The binder covers a patch of β-strands on the cohesin domain of cell surface glycoprotein 1 from Acetivibrio thermocellus, along with neighbouring loops and a little helix.

Target sequence: VIMELDKTKVKVGDIITATIKIENMKNFAGYQLNIKYDPTMLEAIELETGSAIAKRTWPVTGGTVLQSDNYGKTTAVANDVGAGIINFAEAYSNLTKYRETGVAEETGIIGKIGFRVLKAGSTAIRFEDTTAMPGAIEGTYMFDWYGENIKGYSVVQPGEIVA

Starting binder, a nanobody: QVQLVESGGGVVQPGRSLRLSCAASGFTFSSYAMGWYRQAPGKQRELVASIQNDGSYTNYADSVKGRFTISRDNSKNTMYLQMNSLKPEDTAVYYCAKAKFMVLPYQYDYWGQGTQVTVSS

A model of the two together, with the target as the first chain:
């Protein structure tokens, strides 16, 4: 799973577009993402509206995977923007139908998130393995069409942001 | 800290009903699938029923289909198991379980201490 930023050398008020994508994710059927950022440096926003992402805001747009109407879809979102956490998940619901009648969606875009630069300094946006809650395992996971955790994939973190 | 607390177990005669409850705290309950597992003496723990985060999909072990009903009330952070037409083979410790992943009810990472259900004449 890959996060790419459109720019990393920025100024206050700029909007950074983070694109989240998968490549060669074998039998991909869904994901859970935990994305950590510094909320004193960056504000997470909906790209289409420029509005701040809130606790229950679906944070991404422009995805190319998981877009079929044929298999059903389940989503969940639990952002904590005060802690700088974007936490959400999406999967096809009818995995048997997807596996038996579909084509695995192993490469594509999960979605894009906007980040508005709030003040000068260095910061980063990262995938995380854990949530802000101690002892909870709400990190970054990939699921296949058997409902199993996909293991052995690479996590490609973006470069540091300098404002 | 994740906490799952089961209640509603007891000793009942065959053919009777029990209703189990699971009170959840320490996580965003409405974002996670949940499950009921049971373990009889000398047996492996088995999945009895599972329910999606929004209640839109449920699944049951073949041995309980038509007799047991899983449900949840996300406003109360509570999951339920209605157990009808109980049989001696339903005797087990019943565990509430939190799914490891937000949208998938297949792997579980937190468990309650369990509540005993005993079906005997």

Numbering runs sequentially along each chain, with no antibody scheme. Each step tests a mutation on the template, the best design so far. All structures and mutation effects here are computed, and none is measured.

## Step 1: S31M

What does S31M in CDR1 do to target engagement?

It is predicted to weaken it, so the template stays. The serine only grazes target R56, A76, V77 and A78. The methionine variant cannot be placed reliably on the target, leaving no contacts to explain the loss.

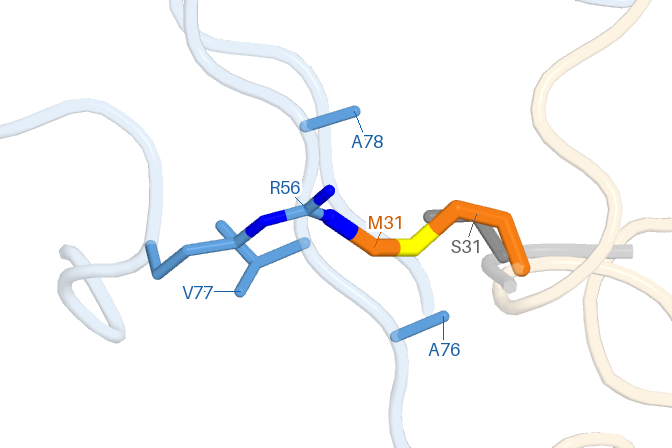
S31M near target R56, A76, V77 and A78, with the old side chain gray, the new one orange and target residues blue. Each close-up shows one of several predicted models, with close polar atoms joined by dashes; a bond that most other predictions lack is treated as absent in the text.

## Step 2: T28W

Is T28W in CDR1 a gain, a loss or neutral?

Neutral, by prediction, and it is not adopted. Threonine rests against target A78, whereas tryptophan meets target M133. Contacts elsewhere both form and break, and may cancel out.

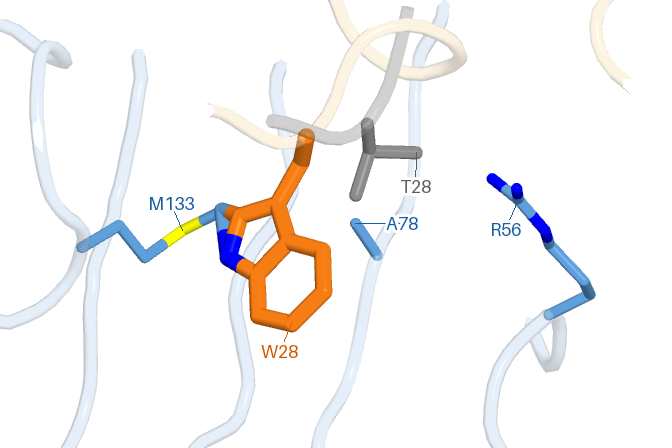
T28W with target R56, A78 and M133.

## Step 3: A33Y

Does the binder attach better after A33Y in CDR1?

Yes, it is predicted to, and this becomes the template. Alanine makes no lasting contact, while tyrosine hydrogen-bonds to target T74. Its length and hydroxyl probably bridge a gap that a methyl group cannot.

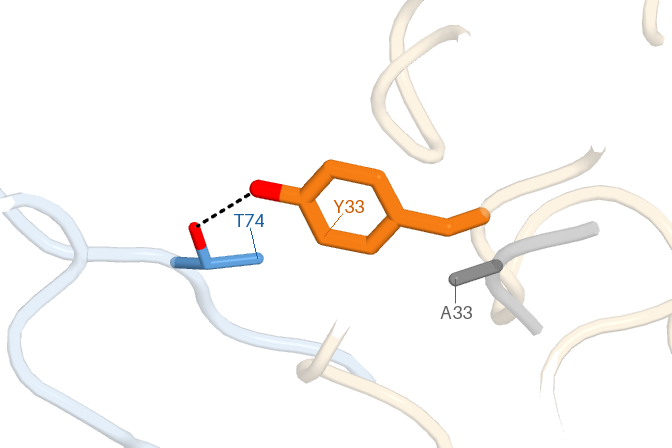
A33Y with target T74.

## Step 4: Q52N

Would you keep Q52N in CDR2 or drop it?

Keep it; predicted binding improves. Both amides touch and hydrogen-bond to target T74. With the shorter asparagine, binder Y57 settles against target S93 and N94, which suggests a closer fit for CDR2. The gain comes despite binder T28 leaving target A78 and binder Y33 losing its hydrogen bond.

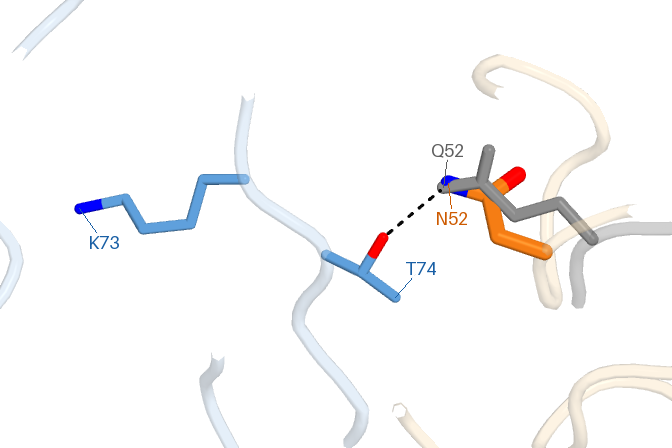
Q52N with target K73 and T74.

## Step 5: V103L

Is V103L in CDR3 good or bad for binding?

Bad, as modelled, so valine stays. Valine nestles against target T74, T75, A89 and A91. Leucine keeps T74 and A89, adds target E90 and hydrogen-bonds through its backbone to target Y141. But the binder shifts and its N52 loses target T74, suggesting that the larger side chain fits these strands poorly.

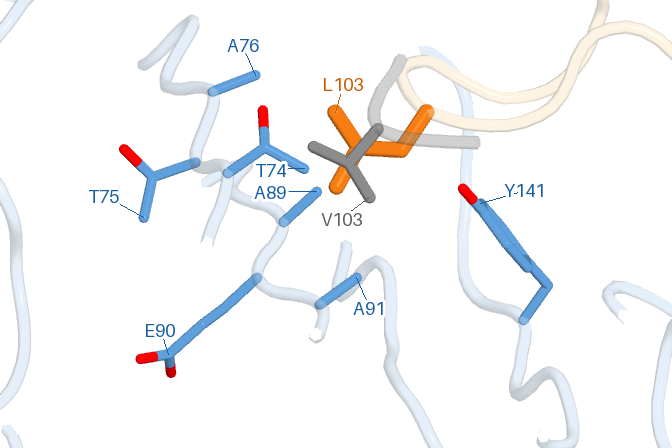
V103L with target T74, T75, A89, E90, A91 and Y141.

## Step 6: S31M

How would you characterise S31M on the current template?

Favourable: computed binding improves, and the mutation is carried forward. Where serine only brushed the surface, methionine lies against target R56 and A78. The same mutation fared worse in step 1, so A33Y+Q52N may hold the binder where the long side chain becomes useful.

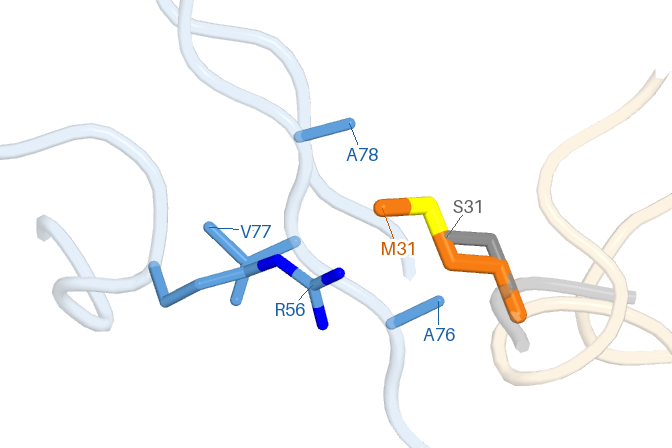
S31M with target R56, A76, V77 and A78.

## Step 7: M102S

What follows for engagement from M102S in CDR3?

Probably weaker engagement, though the prediction is uncertain; the template stands. Methionine leans on target Q32 and A76, while serine only hydrogen-bonds to Q32. The binder moves, and its Y33 and N52 lose contacts with target T74. A hydrogen bond seems a poor substitute for the lost bulk.

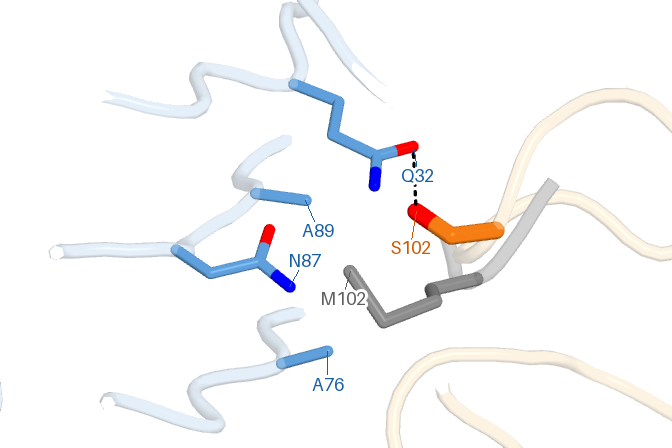
M102S with target Q32, A76, N87 and A89.

## Step 8: L104Y

Does L104Y in CDR3 count as gain, loss or neutral?

A predicted gain, and it joins the template. Leucine touches only target F143. Tyrosine keeps that contact, reaches target L95, G147 and E148, and hydrogen-bonds to the target backbone at D144, G147 and E148. A ring tipped with a hydroxyl appears to suit this spot, where hydrophobic side chains adjoin available backbone groups.

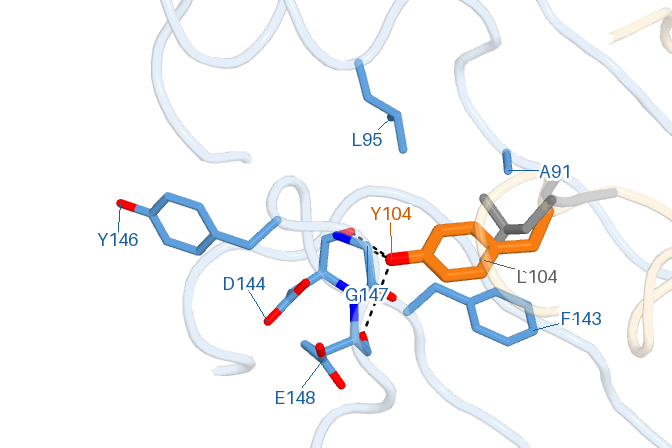
L104Y with target L95, F143, D144, G147 and E148.

## Step 9: Y57N

After Y57N in CDR2, does the binder attach better than before?

No, it is predicted to attach far less well, so tyrosine stays. The ring lies on target S93 and N94, whereas asparagine finds no stable partner. The binder repositions, and its Y33 and N52 lose their hydrogen bonds to target T74. The ring probably braces this side of the interface.

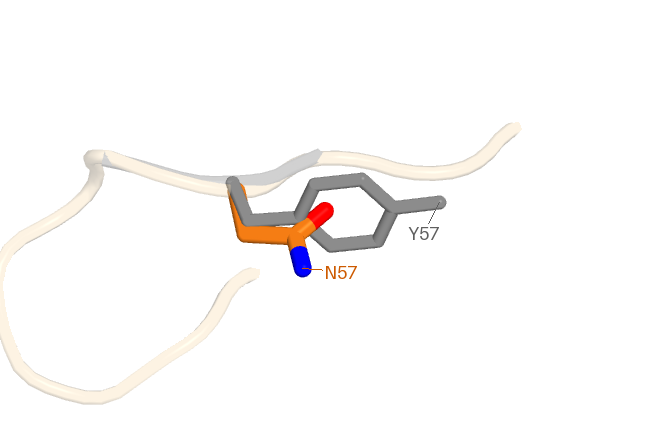
Y57N, with the old binder laid onto the new pose and no target residue near enough to draw.

## Step 10: Y106S

Should Y106S in CDR3 be kept or dropped?

Drop it; modelled binding suffers. Tyrosine covers target L95 and G147. Serine hydrogen-bonds to the G147 backbone but gives up that packing, and the binder shifts, its Y33 leaving target T74. The ring's broad surface seems worth more than the new bond.

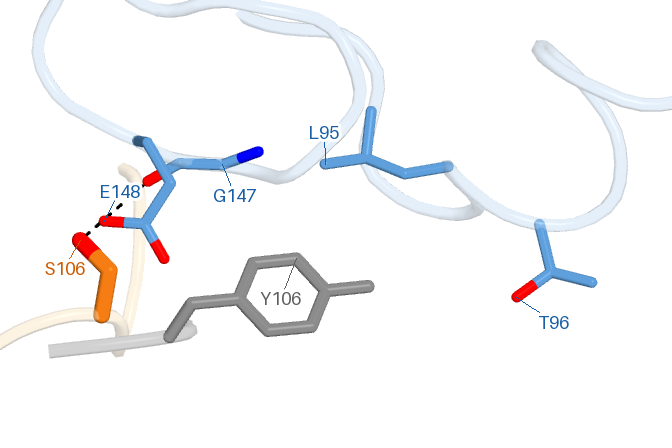
Y106S with target L95, T96, G147 and E148.

## Step 11: F101M

Good or bad for binding: F101M in CDR3?

Bad, the prediction says, and the template is unchanged. Phenylalanine sits against target Y141, F143 and N149, while methionine retains the aromatic partners but loses N149. A rigid ring probably matches them better than a flexible chain does.

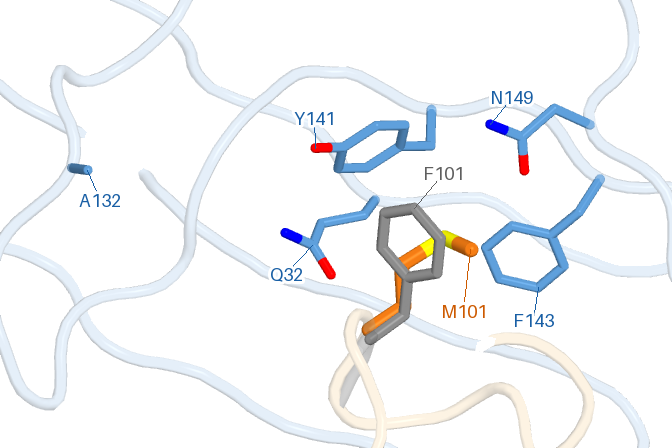
F101M with target Y141, F143 and N149.

## Step 12: V103M

How would you describe the effect of V103M in CDR3?

Strongly unfavourable: predicted binding suffers greatly, and valine remains. Methionine keeps most of valine's partners, trading target T75 for F143. However, the binder is displaced, its Y57 losing target N94 and its F101 losing target Y141. As with leucine, the extra length probably disturbs the surrounding fit.

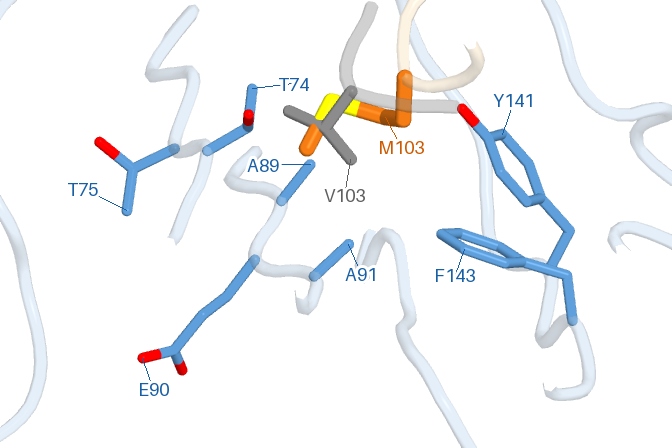
V103M with target T74, T75, A89, E90, A91 and F143.

## Step 13: Y110Q

What would you predict for engagement after Y110Q in CDR3?

Probably no change, so the template keeps tyrosine. Although Y110 hydrogen-bonds to the backbone of target G135 in the starting design, it has no persistent contact in this template, and neither does glutamine. That likely explains the tolerance.

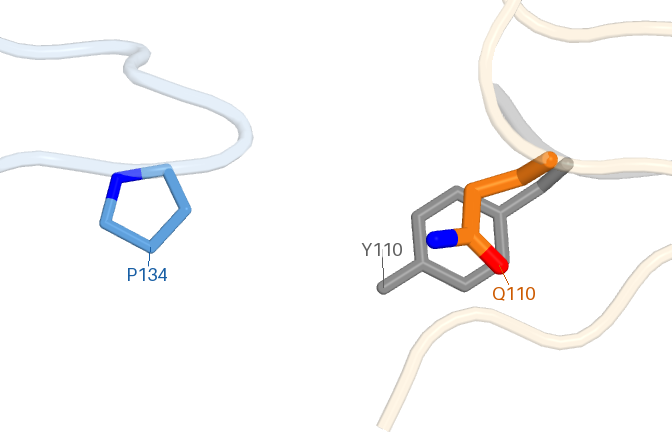
Y110Q with target P134.

## Step 14: M102N

Gain, loss or neutral: which is M102N in CDR3?

A large predicted loss, so methionine stays. Asparagine still touches target A76 but loses target Q32. Next door, binder F101 trades target F143 and N149 for P134 and G135. Together with the serine result, this suggests that a short polar side chain cannot keep CDR3 seated.

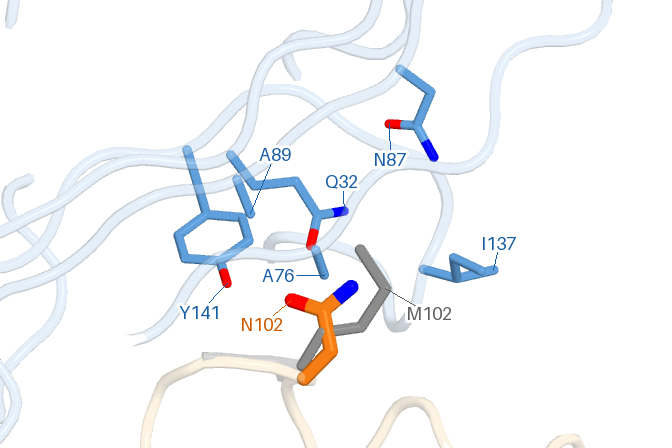
M102N with target Q32, A76, N87 and A89.

## What does this target want from a binder?

The best design is S31M+A33Y+Q52N+L104Y. It is predicted to bind far better than the starting nanobody, and its interface is modelled with confidence.

Its sequence: QVQLVESGGGVVQPGRSLRLSCAASGFTFSMYYMGWYRQAPGKQRELVASINNDGSYTNYADSVKGRFTISRDNSKNTMYLQMNSLKPEDTAVYYCAKAKFMVYPYQYDYWGQGTQVTVSS

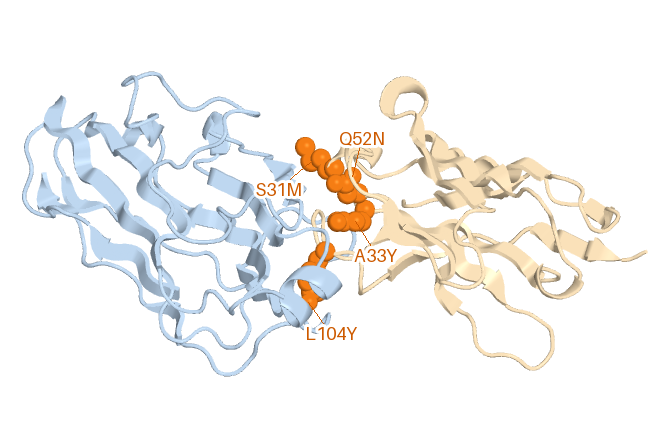
The whole final complex, with the target pale blue, the binder pale orange and side chains that differ from the start as orange spheres.

The predictions favour aromatic residues in CDR3: F101 against target Y141, F143 and N149, Y104 reaching from target F143 to the nearby backbone, and Y106 over target L95 and G147. Between them, they favour a long nonpolar M102 on target Q32 and A76, and a compact V103 on the strands.

In the other binder loops, they favour the hydrogen-bonding Y33 and N52 around target T74, with the Y57 ring on target S93 and N94. Methionine at binder position 31, beside target A78, helps only in the version that already carries A33Y+Q52N. Binder positions 28 and 110 tolerate the replacements tried.

The predictions argue against longer side chains at binder position 103, short polar ones at 102, and giving up the rings at 57, 101 or 106.